Nanobody variants against a bacterial carrier domain-containing protein

The target was a bacterial carrier domain-containing protein, or one domain of it: MAITETQIQETMFKLLQKIAPGSSPETLGKDDDVRETLGIDSYDFLNFMIGLNEEFGVETPETDYGKLITLNDIVQYISTHAQQ

The starting binder was a nanobody: QVQLVETGGGLVQPGGSLRLSCTASGFDFDDYSMNWVRQAPGKGLEWLSRISMNGYNIKYADSVKGRFTISRDNAKNTLYLQMNSLQPDDTAVYFCARSKYLPERRRGVIDSWGQGTQVTVSS

Here is the predicted structure of the unmutated complex.
Amino acid sequence: MAITETQIQETMFKLLQKIAPGSSPETLGKDDDVRETLGIDSYDFLNFMIGLNEEFGVETPETDYGKLITLNDIVQYISTHAQQ
Amino acid sequence: QVQLVETGGGLVQPGGSLRLSCTASGFDFDDYSMNWVRQAPGKGLEWLSRISMNGYNIKYADSVKGRFTISRDNAKNTLYLQMNSLQPDDTAVYFCARSKYLPERRRGVIDSWGQGTQVTVSS
């Protein structure tokens, strides 16, 4: 089945809601810095990426984390690396 | 307390079908990948299938591909295994298992198990 950007975003919001439960991740703009906007640290971001990678069968080396700043960065990364 | 309770096992003829269910409690079911594992008489454990928390990543062992279908209903905290084209060598105790990905091992690790349900395929 094809993985859509909407499915990726919904999974991201679910994971971020659990990491930052007082936040409203669904209000992130596509170009917002996810970590800065939600106030999450590197440990939280690692756990977020692990859950996202496991859900879509993607591996994201930690050396790529510096490129994954905005909501759109992460959606595009998962979208291009996910297998159908 | 984490609890996983399997149901739906029984006796079935070769070529038949069964649907196993696993009801989860004591944890947030939709935060975990779930697995089916079996143990045939006198054998070790054989991993069969895994489904990610929202169901977008599904894997099967070669021995069951095309015959078994894993699914989950997060609203009901329930994992399923639809088993078709059953043969005598599918006879085993079937276990539901919860796993979490460990990045240092680069793989999932099962951390909780059910008690199992017996499936017997015999004419």

The site was mostly helical. Target Lys14 and Lys18 offered positive charges beside Thr11 and Leu15, while Glu54 and Glu55 formed an acidic patch following Tyr43, Leu46 and Ile50. The binder's CDR1 loop faced the lysines, CDR2 gathered around Glu55, and CDR3 rested on Ile50. Numbering is sequential along each chain, without an antibody scheme. All structures, and every judgment of how a replacement affected binding, came from computation rather than measurement.

The first design changed aspartate 31 to phenylalanine, tyrosine 56 to phenylalanine and tyrosine 101 to phenylalanine. It came out ahead in the prediction and became the running best. Binder Asp31 had formed a salt bridge with target Lys18. Phe31 lay against both lysines, whose long hydrocarbon stems can support a ring, and binder Asp28 took over the bridge. Binder Phe56 added a contact with target Ile3, while Phe101 stayed on target Ile50. No one replacement could be credited.

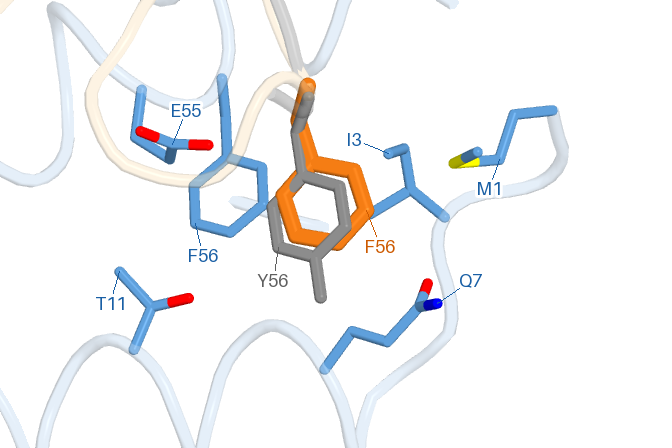
Tyrosine 56 to phenylalanine, with the old side chain gray, the new one orange, and target residues including Ile3, Gln7 and Phe56 blue. Dashes in these pictures mark polar contacts in a single prediction; the discussion ignores those that don't recur across predictions.

Replacements of methionine 53 to arginine and phenylalanine 56 to lysine put the next design far behind in the prediction. No reliable bound arrangement emerged. Binder Met53 had touched target Lys14 and Leu15, and binder Phe56 had met target Ile3 and Phe56, so positive charges probably suited these partly nonpolar surfaces poorly.

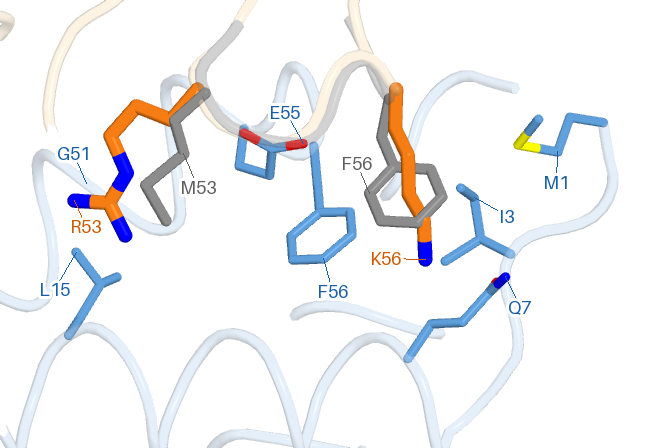
Methionine 53 to arginine and phenylalanine 56 to lysine, overlaid on the earlier pose near target Leu15, Glu55 and Phe56.

With asparagine 54 to methionine and phenylalanine 56 to tyrosine, the design came out ahead and became the running best. Binder Asn54 had hydrogen-bonded to target Thr11 and Lys14. Met54 instead nestled against them and kept the backbone hydrogen bond to target Glu55, suggesting that a flexible nonpolar chain fitted here. Binder Tyr56 gave up target Ile3, and binder Asp30 lost its backbone bond to Lys14. The two replacements' contributions could not be separated.

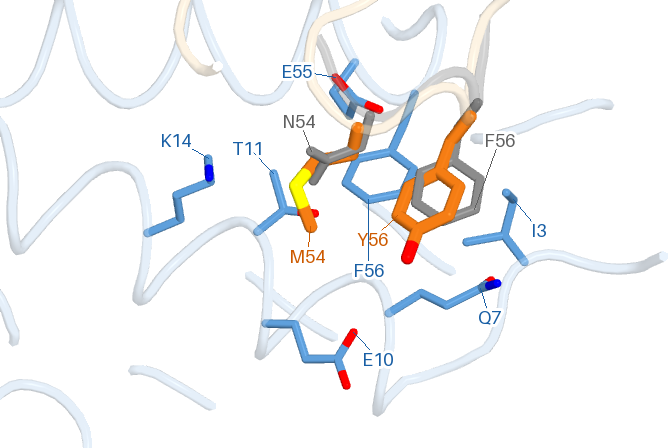
Asparagine 54 to methionine and phenylalanine 56 to tyrosine, near target Gln7, Thr11, Lys14 and Glu55.

A design combining glycine 55 to serine, tyrosine 56 to phenylalanine and asparagine 57 to lysine fell far behind in the prediction. Binder Gly55 had hydrogen-bonded through its backbone to target Glu55, which Ser55 only grazed. Binder Lys57 lay against target Glu54 without forming a salt bridge, and binder Ser33 lost its hydrogen bond to that glutamate. Disturbed bonding around the acidic patch may have been responsible.

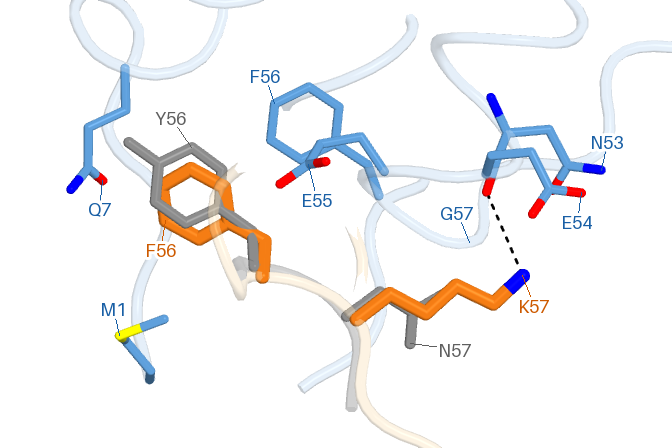
Tyrosine 56 to phenylalanine and asparagine 57 to lysine, near target Asn53, Glu54, Glu55 and Phe56.

Changing glycine 55 to arginine and proline 103 to histidine left the prediction about level, and the running best stood. Binder Arg55 preserved the backbone bond to target Glu55, so glycine was apparently not essential. Binder His103 touched target Ile50 as proline had, although binder Phe101 lost its contact there.

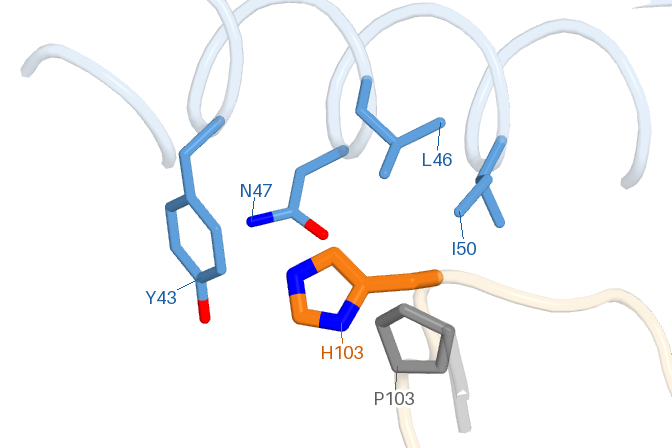
Proline 103 to histidine, beside target Tyr43, Leu46, Asn47 and Ile50.

The next design carried aspartate 28 to glutamine and phenylalanine 101 to isoleucine. It came out ahead in the prediction and took over as the running best. Binder Gln28 surrendered the salt bridge to target Lys18, but binder Phe31 gained a backbone hydrogen bond to that lysine. Ile101 kept the contact with target Ile50, while binder Pro103 moved off Ile50 and onto target Tyr43 and Leu46. The smaller, branched side chain may have let CDR3 settle along the helix, though it was not tested alone.

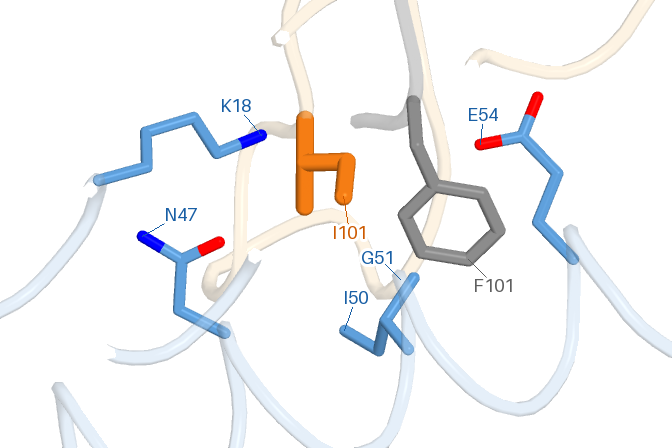
Phenylalanine 101 to isoleucine, near target Asn47, Ile50 and Gly51.

Phenylalanine 31 to asparagine, paired with proline 103 to glutamate, came out far behind. Binder Phe31 had spanned target Lys14, Gln17 and Lys18, whereas Asn31 hydrogen-bonded to Lys14 and leaned only on Lys18. Binder Glu103 held none of proline's contacts with target Tyr43, Leu46 and Asn47. A new salt bridge from binder Arg105 to target Glu62 apparently could not offset the packing lost in both loops.

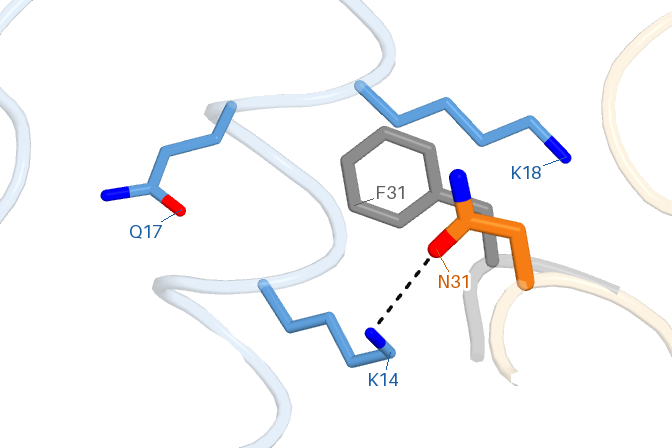
Phenylalanine 31 to asparagine, beside target Lys14, Gln17 and Lys18.

For methionine 54 to phenylalanine with tyrosine 56 to phenylalanine, the prediction placed the design behind the running best. Binder Phe54 retained methionine's contacts with target Thr11, Lys14 and Glu55, and binder Phe56 added target Ile3. The contacts did not explain the decline.

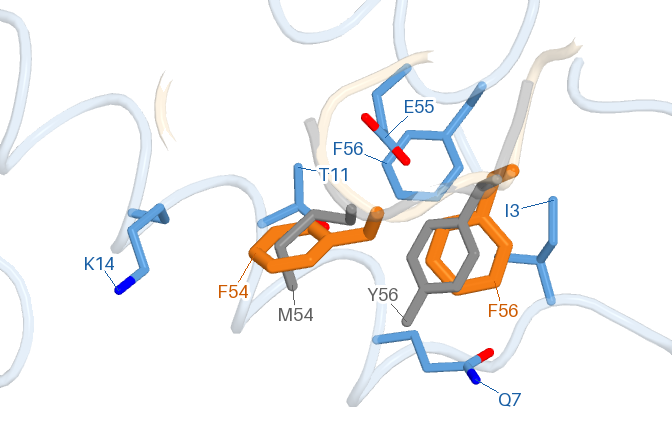
Methionine 54 to phenylalanine and tyrosine 56 to phenylalanine, near target Ile3, Thr11, Lys14 and Glu55.

A design with phenylalanine 31 to proline and arginine 107 to lysine came out far behind in the prediction. Binder Pro31 held target Lys18 but no longer reached Lys14 or Gln17, and binder Asp30 stopped packing against Lys14. Binder Arg107 had merely brushed target Ile50, and Lys107 had no lasting partner, so the missing ring seemed the likelier cause.

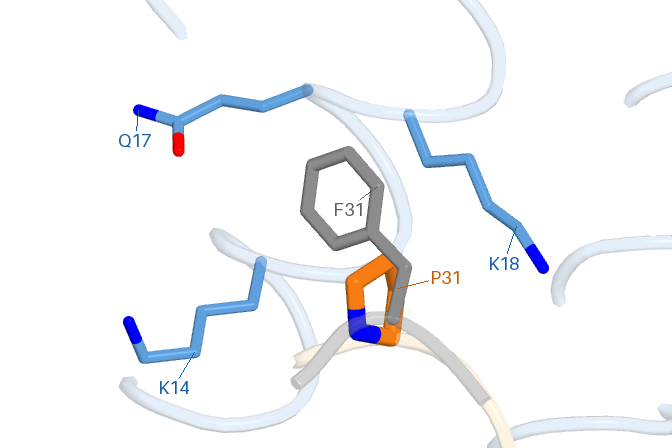
Phenylalanine 31 to proline, beside target Lys14, Gln17 and Lys18.

Together, phenylalanine 31 to alanine, methionine 53 to valine and isoleucine 101 to serine left the design far behind. The binder could not be placed on the target with confidence. All three replacements shortened side chains that had covered the target's lysines, Leu15 or Ile50, plausibly removing too much nonpolar surface at once.

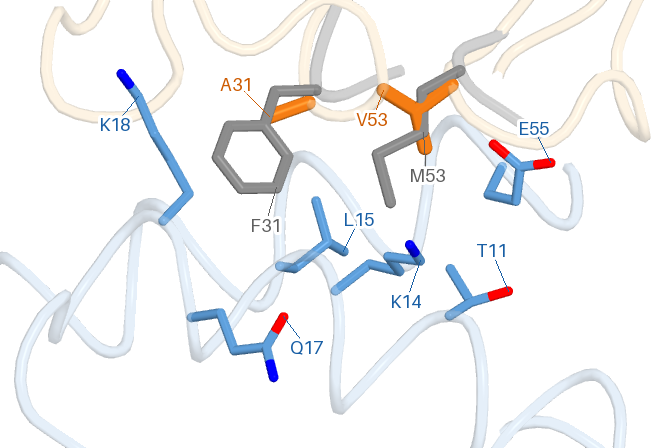
Phenylalanine 31 to alanine and methionine 53 to valine, near target Lys14, Leu15 and Lys18.

Another design changed aspartate 30 to serine, proline 103 to leucine and arginine 107 to serine, and came out behind in the prediction. At binder position 30, a hydrogen bond replaced the salt bridge to target Lys14. Binder Leu103 kept target Tyr43 and Asn47 but missed Leu46, and binder Glu104 lost its hydrogen bond to Tyr43. These losses probably mattered more than that of Arg107's faint touch on target Ile50.

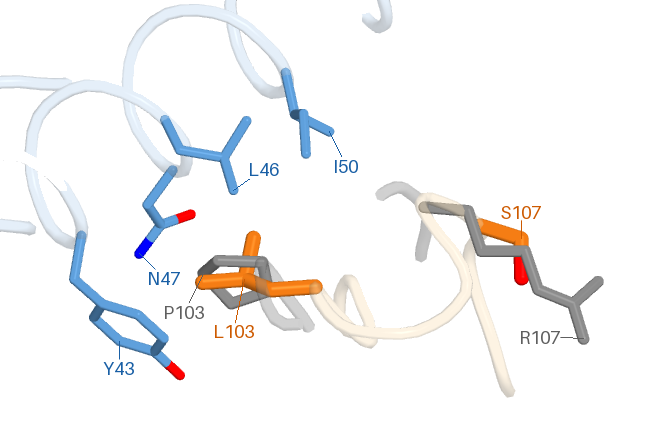
Proline 103 to leucine and arginine 107 to serine, near target Tyr43, Leu46, Asn47 and Ile50.

The pairing of phenylalanine 31 to methionine and arginine 106 to lysine came out far behind. Binder Met31 still met both target lysines but not Gln17. Binder Arg106 had rested on target Leu46 and formed a salt bridge with target Glu62, and Lys106 did neither. Preserving nonpolar character and charge was apparently insufficient when shape and reach changed.

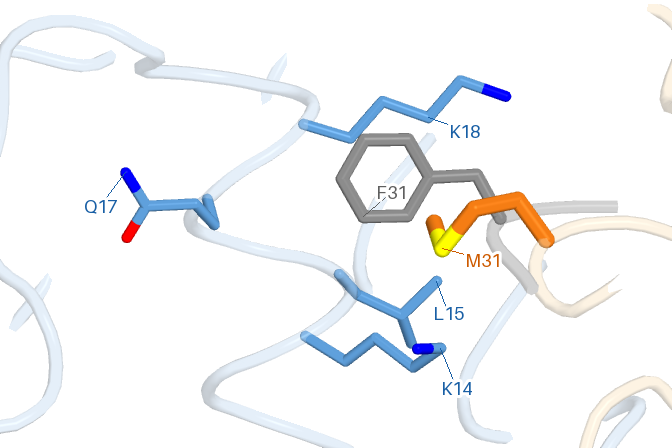
Phenylalanine 31 to methionine, beside target Lys14, Leu15, Gln17 and Lys18.

With aspartate 30 to tyrosine and arginine 106 to isoleucine, the design dropped far behind in the prediction. Binder Tyr30 touched target Lys14 but could not pair with its charge, and binder Ile106 left target Leu46 and Glu62 altogether. Binder Phe31 and Met53 also slipped off Lys14. Removing two salt bridges, along with nearby packing, was a likely explanation.

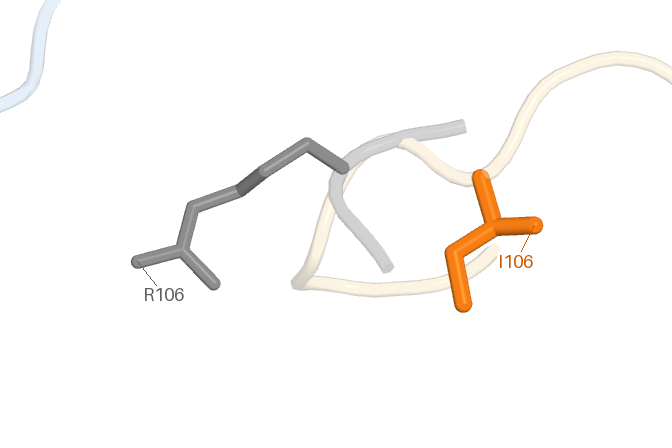
Arginine 106 to isoleucine, with the old binder overlaid on the new pose and no target residue close enough to draw.

Replacements of methionine 54 to glutamate and isoleucine 101 to phenylalanine produced a design that came out far behind. Binder Glu54 gained a salt bridge to target Lys14 but lost target Thr11, and its charge may have been unwelcome beside target Glu55. Binder Phe101 still touched target Ile50, yet other CDR3 residues lost contacts with target Tyr43 and Leu46, consistent with isoleucine seating that loop better.

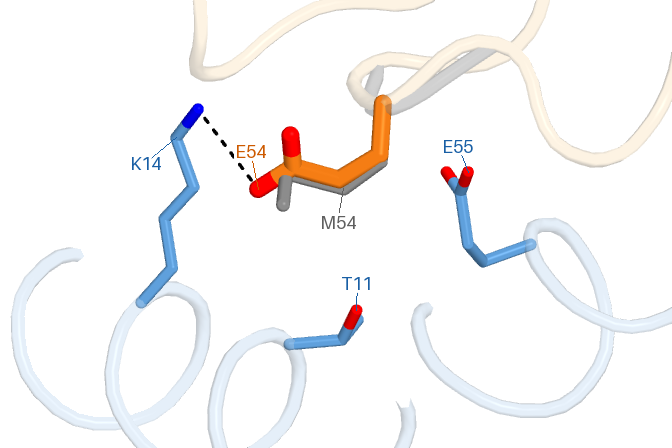
Methionine 54 to glutamate, beside target Thr11, Lys14 and Glu55.

Aspartate 30 to leucine, combined with glutamate 104 to aspartate, came out far behind in the prediction. Binder Leu30 lay against target Lys14 without the salt bridge. Binder Asp104, one carbon shorter than glutamate, no longer hydrogen-bonded to target Tyr43, and binder Pro103 lost that tyrosine too. The two polar links may have steadied the packing around them.

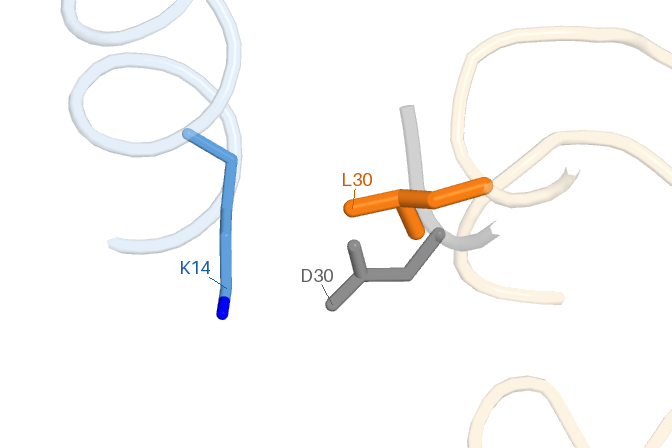
Aspartate 30 to leucine, beside target Lys14.

A design bearing serine 33 to lysine, methionine 54 to aspartate and asparagine 57 to histidine fell far behind. It gained two salt bridges, from binder Lys33 to target Glu54 and from binder Asp54 to target Lys14. However, Asp54 sat close to the like charge of target Glu55, and binder Gly55 lost its backbone bond to that residue. Binder His57 gave up asparagine's bond to the backbone of target Glu54 for contacts farther along the chain. Repulsion and rearrangement in CDR2 probably outweighed the new charge pairs.

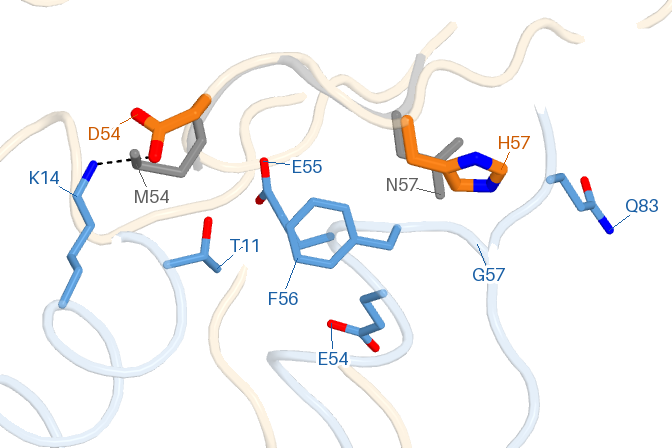
Methionine 54 to aspartate and asparagine 57 to histidine, near target Lys14, Glu54, Glu55 and Phe56.

Changing aspartate 30 to serine, phenylalanine 31 to aspartate and isoleucine 101 to phenylalanine put the design far behind in the prediction. The salt bridge to target Lys14 passed from binder position 30 to Asp31, but the ring's packing against target Lys14 and Gln17 disappeared. Binder Phe101 kept target Ile50, while binder Met54 lost target Thr11 and binder Pro103 lost target Leu46. Charge pairing again seemed a poor substitute for close packing.

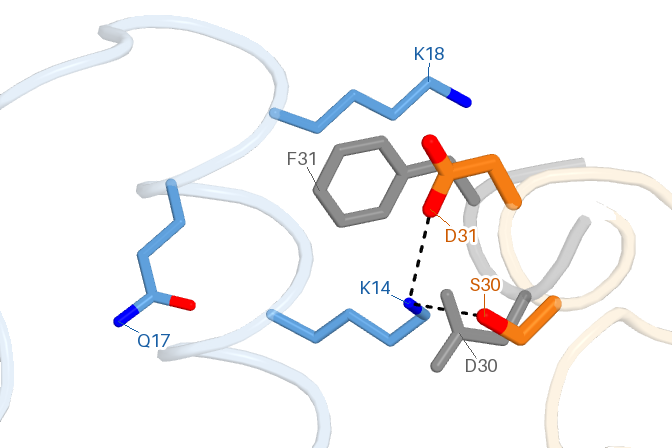
Aspartate 30 to serine and phenylalanine 31 to aspartate, beside target Lys14, Gln17 and Lys18.

The best design overall came out far ahead of the start in the prediction, with a confidently modelled interface. It differed from the start by Gln28, Phe31, Met54 and Ile101: QVQLVETGGGLVQPGGSLRLSCTASGFQFDFYSMNWVRQAPGKGLEWLSRISMMGYNIKYADSVKGRFTISRDNAKNTLYLQMNSLQPDDTAVYFCARSKILPERRRGVIDSWGQGTQVTVSS

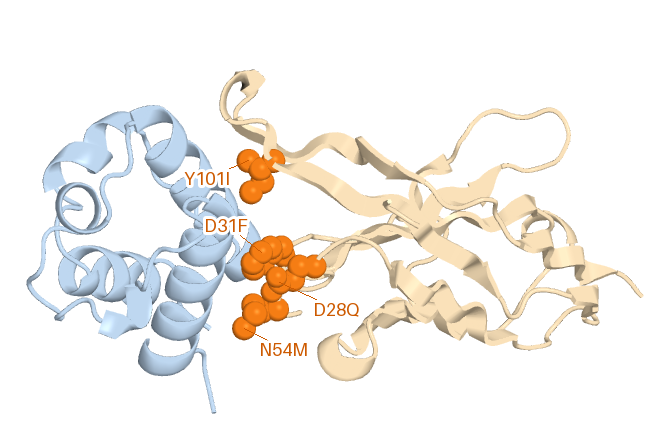
The final complex, with the target pale blue, the binder pale orange and side chains that differ from the start as orange spheres.

Because replacements were made in groups, the preferences of single positions remained inferences. Against the target's lysines, the predictions favored an aspartate at binder position 30 to pair with Lys14 and an aromatic ring at 31 to span Lys14, Gln17 and Lys18. In CDR2 they favored flexible nonpolar methionines at 53 and 54, an aromatic residue at 56, and intact hydrogen bonds from Ser52 and the loop backbone to target Glu55, with binder Ser33 and Asn57 holding target Glu54. In CDR3 they favored compact Ile101 on target Ile50, Pro103 against target Tyr43 and Leu46, and the full reach of Glu104 and Arg106 toward target Tyr43 and Glu62, respectively. They disfavored designs that shrank the main nonpolar side chains, placed positive charges at 53 and 56 or an acid at 54, or bought new salt bridges at the cost of packing.